# Minibinder substitutions against an MBL fold metallo-hydrolase from Pseudomonadota

Target sequence: MLFYNTGNEGDLQHMSDHGGVAYQLLTHRDEAGPSQARIRDRFGCKLGCSAIEAPFVAKHGKPDLEFGADDDRIEDIDIVHTPGHTDGSVCFFYRSPHGQSYLFSGDTIFQWNGKWSTFVLSSFGGSKAALAESLTRLRAWSPDIVLSSGFVGEVAYREVTREDWTAALDERIARLGGSS

Starting binder sequence: SSRARRGGIEVESDDGNAAELLDFVLRRRRLRRSPQRRLSYPPEPGFTIYKVSFSASSIPVRDPYRYIPPRRRR

Computed backbone of the complex, before any changes:
């Protein structure tokens, strides 16, 4: 399973050496790029994204799977519809059989110089109100690690406790003006 | 909150950094169009493109955080 995208041949070779890729999953349109075709040609994988994002992703190759609002799972991955950054943004949640849980947050919430951060692409149908509602929905999910698509700083992931996760979401919801 | 717009993209942020976020988005889109990998931390301060790769069929032996791309080293 590949989350997000890469144009890096070293990443493709690493995935080839470790059993290949069956699915590539995008969280939103800003992750799409020309390397989708290289990844499909290298691995024969299926490309999946939200149905809302699909017309924009298709500029770089038609998705094989388009997740509608009622689609909440692919394989062992839960699909959380989290509009706000874009109008079709999703997160992916994976519970490992070995006890750890992973949230692939895309650009919905991420690290900016060691702080939890959010932003809206209003030209891509995003809104602060939708983002605040989506962060509220994310309170129901208990990841051990959050892995974003974008970031600024040392790494694009953070290990969290339940308390840390809830506090991060609540701080960002408040900053967006809450549910108002 | 702050707003910035360039190249058909409009960014809103509540942290006063919309211009920096817009620059980040535009730089990430440019890097994703390149066929070659760029892991340069300097001389482009303020952002890094990060990729995560996982295999669902082999998850017990391929814990997702073990396949996080290498950290930048000096």
């Amino acid at each position: 399973m590949l989350f997000y995208n890469t144009g890096n041949e070293g990443d493709l070779q690493h995935m080839s050496d470790h059993g290949g890729v069956a699915y590539q999953l995008l969280t939103h349109r800003d992750e799409a790029g020309p390397s989708q075709a290289r990844i499909r040609d290298r691995f024969g994988c299926k490309l999946g994204c939200s149905a809302i994002e699909a017309p924009f992703v298709a500029k770089h190759g038609k998705p094989d799977l388009e997740f509608g609002a009622d689609d909440d799972r692919i394989e062992d991955i839960d699909i959380v519809h989290t509009p706000g950054h874009t109008d079709g943004s999703v997160c992916f949640f994976y519970r490992s059989p070995h006890g750890q849980s992973y949230l692939f947050s895309g650009d919905t919430i991420f690290q900016w110089n060691g702080k939890w951060s959010t932003f809206v692409l209003s030209s891509f149908g995003g809104s602060k109100a939708a983002l605040a509602e989506s962060l509220t929905r994310l309170r129901a999910w208990s990841p051990d690690i959050v892995l974003s698509s974008g970031f600024v700083g040392e790494v694009a992931y953070r290990e969290v406790t339940r308390e840390d996760w809830t506090a991060a979401l609540d701080e960002r919801i408040a900053r967006l003006g809450g549910s108002s | 909150s702050s707003r910035a717009r360039r190249g058909g993209i409009e960014v809103e942020s509540d942290d006063g950094n919309a211009a920096e976020l817009l620059d980040f988005v535009l730089r990430r889109r440019r890097l994703r169009r390149s066929p070659q990998r760029r892991l340069s931390y300097p001389p482009e301060p303020g952002f890094t493109i990060y990729k995560v790769s996982f295999s669902a069929s082999s998850i017990p032996v391929r814990d997702p955080y073990r396949y996080i791309p290498p950290r930048r080293r000096r």

All structures and binding effects described here were computed, and none were measured.

## Central strands and flanking loops

P42I+K51A turned out to have far higher predicted affinity than the starting design. On binder strand 3, P42 had made no steady target contact, whereas I42 packed against target Y102. On strand 4, K51 had lain against target N5 and T6, whereas A51 met target Y4 and F104. The binder also shifted its pose, and its R32 gained hydrogen bonds to the backbone of target G7 and D30.

Isoleucine suits a strand better than proline, and a small nonpolar alanine plausibly fitted among aromatic rings better than a long, charged lysine. Neither substitution was tested alone, so their shares of the gain were unknown. Both were carried forward, and this variant became the incumbent, the design to beat.

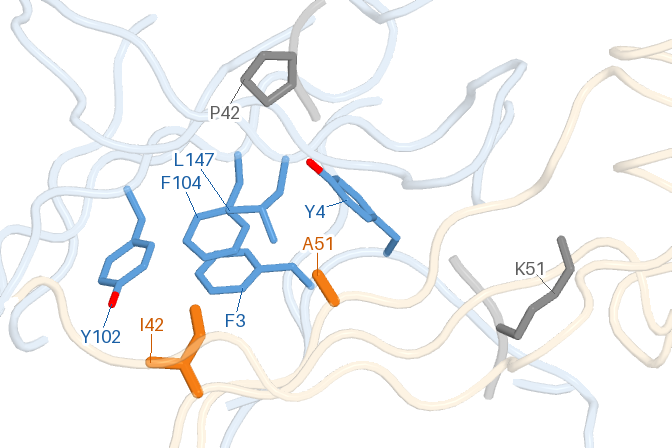
K51A and P42I near target Y4, Y102 and F104, with the old binder laid onto the new pose, old side chains in gray, new ones in orange and target residues in blue. Dashes in these pictures mark polar contacts in a single prediction; the discussion ignores those that don't recur across predictions.

The D14L+I42E variant showed poorer predicted binding than the incumbent and was dropped. Binder L14 rested against target R175 and L176, but gave up the aspartate's salt bridge to K128 and hydrogen bond to S179. Binder E42 lost the packing on target Y102 and found no steady partner. Removing an acid from a basic patch and placing one beside an aromatic ring could each have contributed.

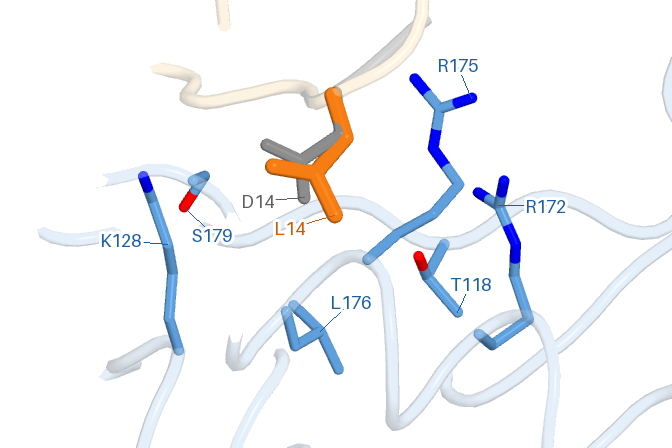
D14L with target K128, R175, L176 and S179.

The F54M+R71G mutant was expected to bind about as well as the incumbent and, like every tied variant, was not carried forward. Binder M54 kept the backbone hydrogen bonds to target S149 and F151, suggesting that the main chain mattered more here than the ring. Binder G71 lost the arginine's salt bridge to target D144, apparently a dispensable one, and hydrogen-bonded to target Q100 through its backbone.

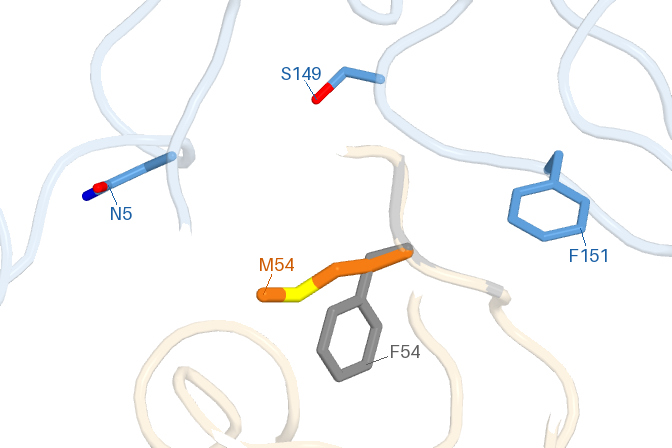
F54M with target N5, S149 and F151.

## Strand 2 and the neighbouring helix

The I9M+L21Y variant was predicted to keep roughly the incumbent's affinity. Binder M9 lay against target F124, as isoleucine had. On the binder helix, Y21 retained the leucine's contacts with target F110, W112 and F119 and added hydrogen bonds to H85 and D107. Any benefit may have been offset, since binder V25 lost contact with target F119 and binder R28 lost its salt bridge to target D30.

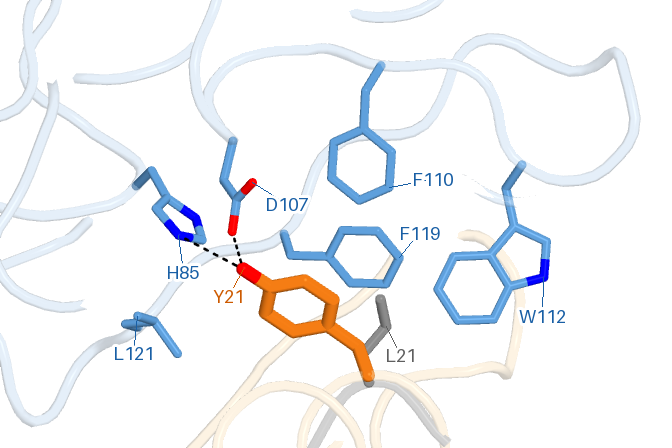
L21Y with target H85, D107, F110, W112 and F119.

For G8T+I9D, computed affinity came back essentially flat. Binder position 8 only grazed target S123, whether glycine or threonine. Binder D9 exchanged the isoleucine's packing on target F124 for marginal contact with S123 and F124, which suggested that this hydrophobic contact contributed little.

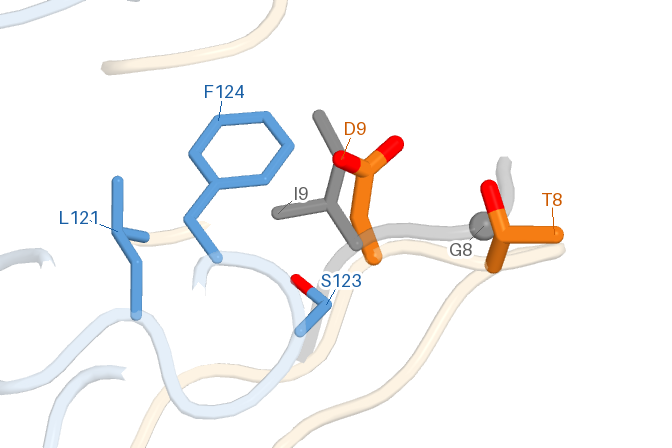
I9D and G8T with target L121, S123 and F124.

## Strand 4 and its surroundings

In the model, S55M+A56Y appeared to leave the binder no better or worse at binding. In the loop after strand 4, M55 stayed against target F151. Binder Y56 kept the alanine's contact with target W112 and backbone hydrogen bond to F151, and also reached V152. Elsewhere, binder Y65 lost its hold on target D11. The loop seemed to have room for larger side chains without profiting from them.

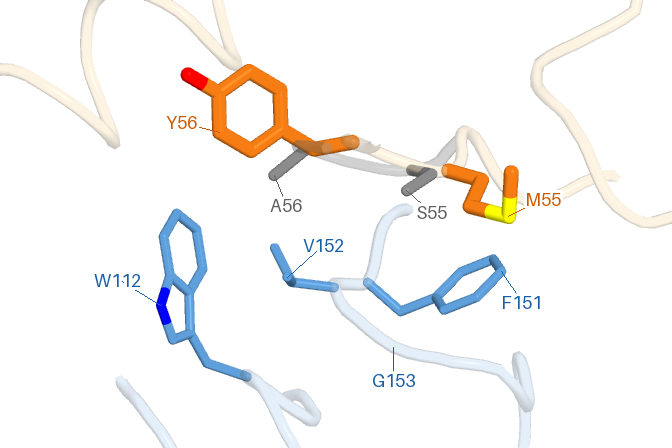
A56Y and S55M with target W112, F151 and V152.

Predicted affinity following S53Y+R66W turned out far lower, and the incumbent stayed. Binder S53 had touched target F151 and hydrogen-bonded to the backbone of S148. Tyrosine lost that bond and lay against target L147, S148, F151 and A156. Binder W66 likewise traded a hydrogen bond to target Y157 for packing on E154, V155 and Y157. Bulky rings may have crowded sites that suited polar interactions, although the loss could not be assigned to either substitution.

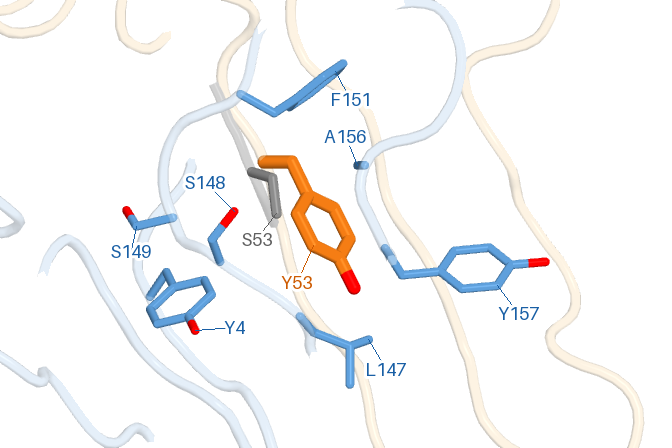
S53Y with target L147, S148, F151 and A156.

The D15L+V52K variant showed much poorer modelled binding and was discarded. Binder D15 had formed salt bridges with target R172 and R175, whereas leucine only brushed target S117. Binder K52 kept the valine's backbone pairing with target F3 and contacts with N5 and T6, and added a salt bridge to target D11. Losing the two arginine partners was a likely cost, but so was confining a charged lysine where a strand-favouring valine had been.

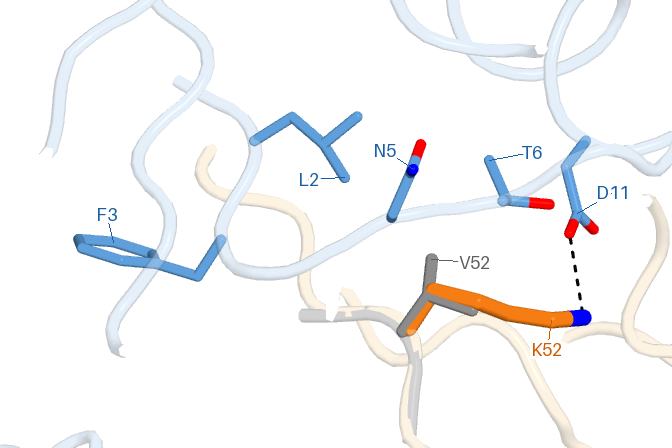
V52K with target F3, N5, T6 and D11.

## Edges of the interface

The P45T+I68L mutant was expected to bind much as the incumbent did. Binder P45 had rested on target H98, which threonine scarcely reached. On strand 5, L68 kept the isoleucine's contact with target Y157 but not with L147, which binder A51 now touched. The nonpolar packing seemed largely to have been redistributed.

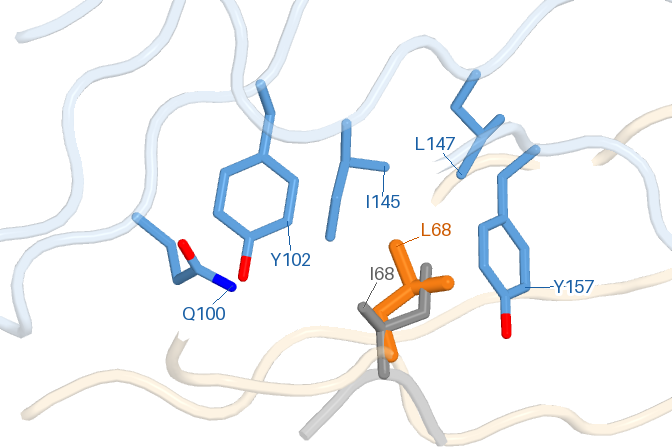
I68L with target Y102, I145, L147 and Y157.

The I9S+E10H variant was predicted to retain about the same affinity. Binder S9 lost the contact with target F124, again suggesting that position 9 did not need a hydrophobic residue. Binder H10 gave up the glutamate's side-chain hydrogen bond to target S122, but kept backbone bonds to S122 and S123 and leaned on S123. This stretch of strand 2 probably relied mainly on its main chain.

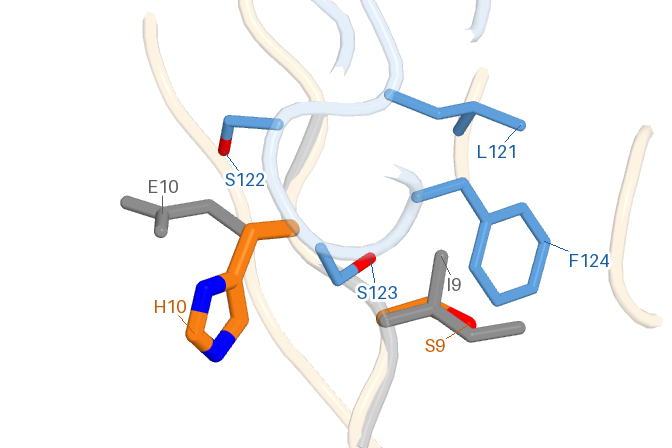
E10H and I9S with target S122, S123 and F124.

## Strand 3 and the surface around target F151

For R38L+S40T, computed affinity went up. Binder R38 had lain against target F151 and hydrogen-bonded to the backbone of E154. Leucine gave up that bond, kept F151 and added target V155. Binder T40 packed against target L147, which serine had hardly reached. New contacts also formed from binder A51 to target L147 and from binder S53 to target S149, while binder R66 took up a bond to the E154 backbone.

Leucine and the extra methyl group of threonine plausibly matched this nonpolar surface better, though their effects were not separated. Both were carried forward in the new incumbent, alongside I42 and A51.

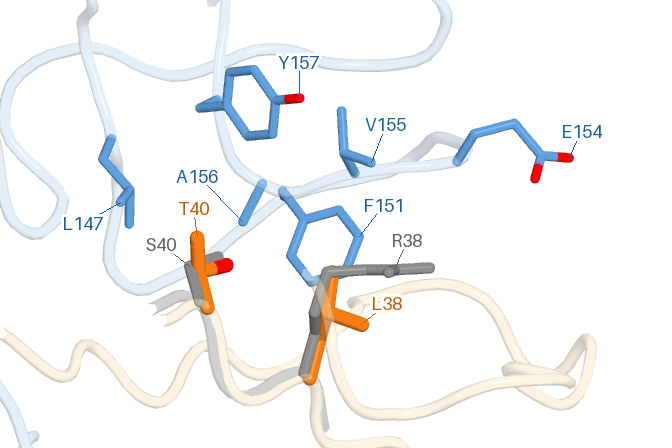
R38L and S40T with target L147, F151, E154 and V155.

In the model, Y41L+S55L appeared to bind neither better nor worse than this new incumbent. Binder L41 kept the tyrosine's contact with target H14 and added H18, while binder L55 extended the serine's contact with target F151 to V152. Binder R37 and Y65 each lost an interaction with target D11, which may have cancelled the added packing.

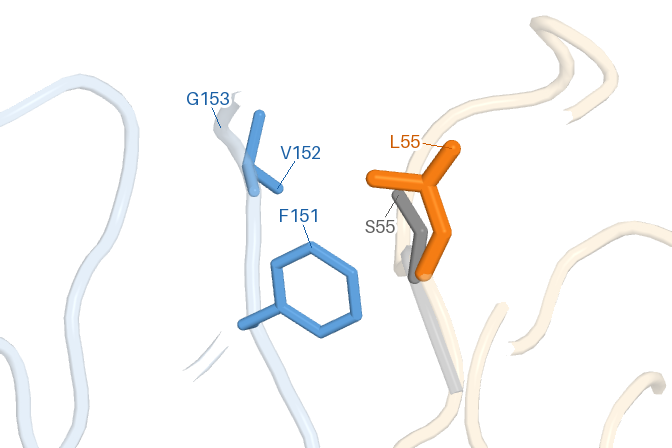
S55L with target F151, V152 and G153.

## Strand 2, the helix and the C-terminal segment

Predicted affinity following E12D+I68M turned out about the same. Binder D12 preserved the backbone pairing with target V120 and gained a salt bridge to K128. Binder M68 touched target Y102, I145 and Y157, as isoleucine did in the incumbent. The new charge pair brought no evident benefit, perhaps because water competes well for such groups.

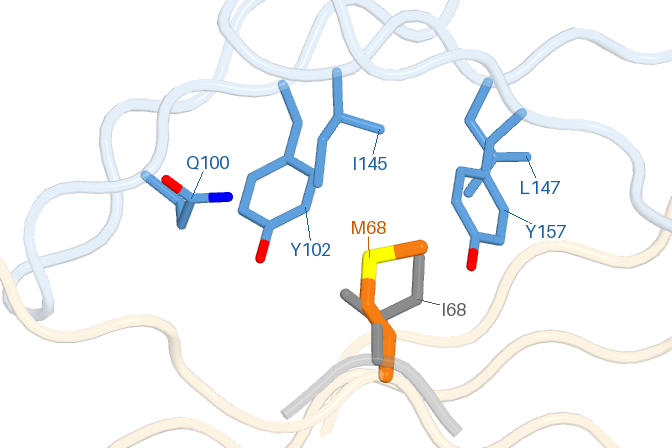
I68M with target Y102, I145 and Y157.

The N17I+R73T variant showed essentially unchanged binding in the prediction. Binder I17 settled against target W112, which asparagine had only skimmed, and binder position 73 had no steady target contact before or after. The contacts did not explain why the extra packing failed to help.

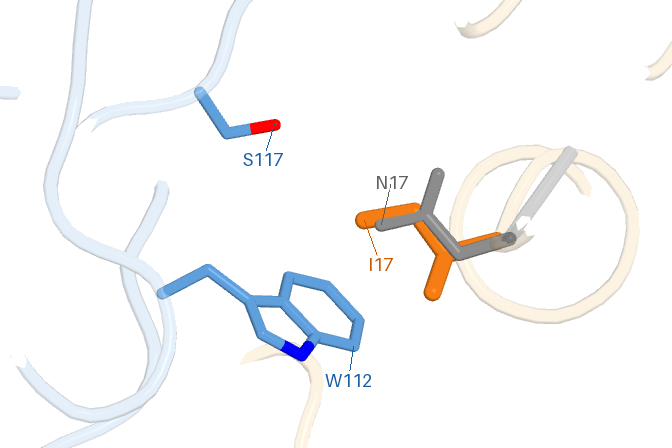
N17I with target W112 and S117.

The E20L+L21E mutant was expected to bind less tightly than the incumbent and was not kept. Both helix positions retained their partners: target W112 for position 20, and target W112 and F119 for position 21. Because position 21 had accepted tyrosine, a likely problem was the glutamate's charge against these aromatic rings, although E20L could not be excluded. Binder R28 also lost its salt bridge to target D30, but that had happened with I9M+L21Y at no net cost.

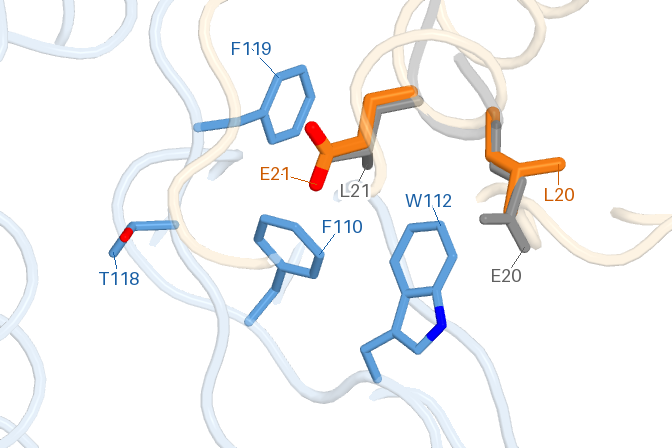
L21E and E20L with target F110, W112 and F119.

For E10D+R71K, computed affinity stayed about level. Binder D10 reproduced the glutamate's hydrogen bonds to target S122 and S123. Binder K71 remained against target Q100 without the arginine's hydrogen bond. Both substitutions conserved charge, at positions that had already tolerated larger changes.

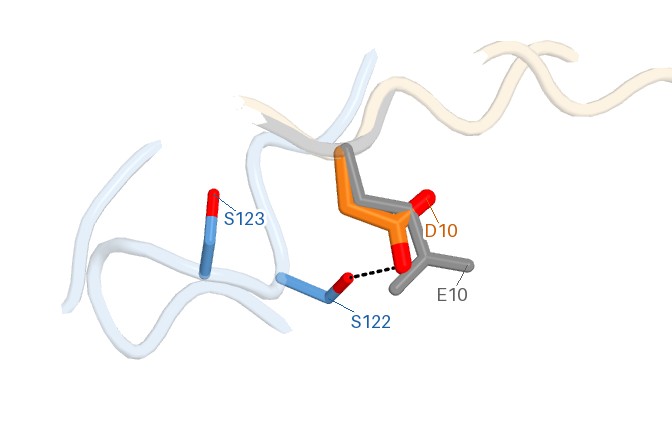
E10D with target S122 and S123.

## The whole interface

The best design overall was R38L+S40T+P42I+K51A. It was predicted to bind far better than the starting design, and its interface was modelled with confidence.

Final binder sequence: SSRARRGGIEVESDDGNAAELLDFVLRRRRLRRSPQRLLTYIPEPGFTIYAVSFSASSIPVRDPYRYIPPRRRR

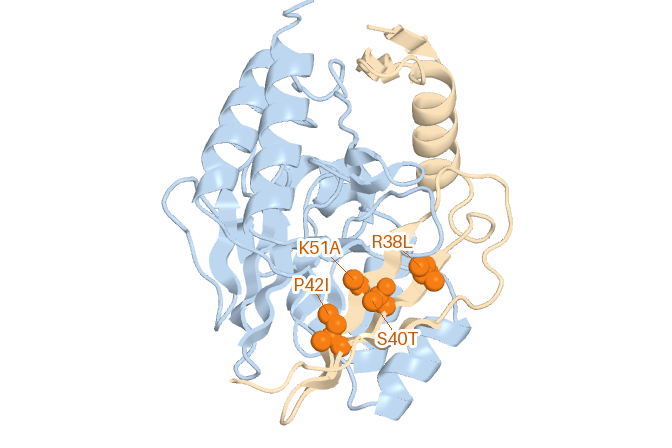
The final complex, with the target in pale blue, the binder in pale orange and the side chains that differ from the start as orange spheres.

The predictions favoured small or medium, uncharged side chains where binder strands 3 and 4 met the target's hydrophobic surface. Binder L38 lay on target F151 and V155, T40 on target L147, I42 on target Y102, and A51 on target Y4, F104 and L147. These arrived in pairs, so the evidence supported each pair rather than any single residue.

Backbone hydrogen bonds tied binder strand 4 to target M1, F3, S149 and F151, and strand 2 to target V120 and S122. Around this framework, the predictions favoured keeping the acidic binder D14 and D15 beside target K128, R172 and R175, and an uncharged leucine or tyrosine at binder position 21 against target W112 and F119. They also favoured retaining the binder's nonpolar V52, small S53 and hydrogen-bonding R66.

The changes to avoid, again inferred from paired substitutions, were removing those aspartates, placing charge at binder positions 21, 42 or 52, and putting large aromatics at 53 and 66. Binder positions 9, 10, 55 and 71 accepted varied side chains, and 68 accepted leucine or methionine, with no clear change in predicted affinity.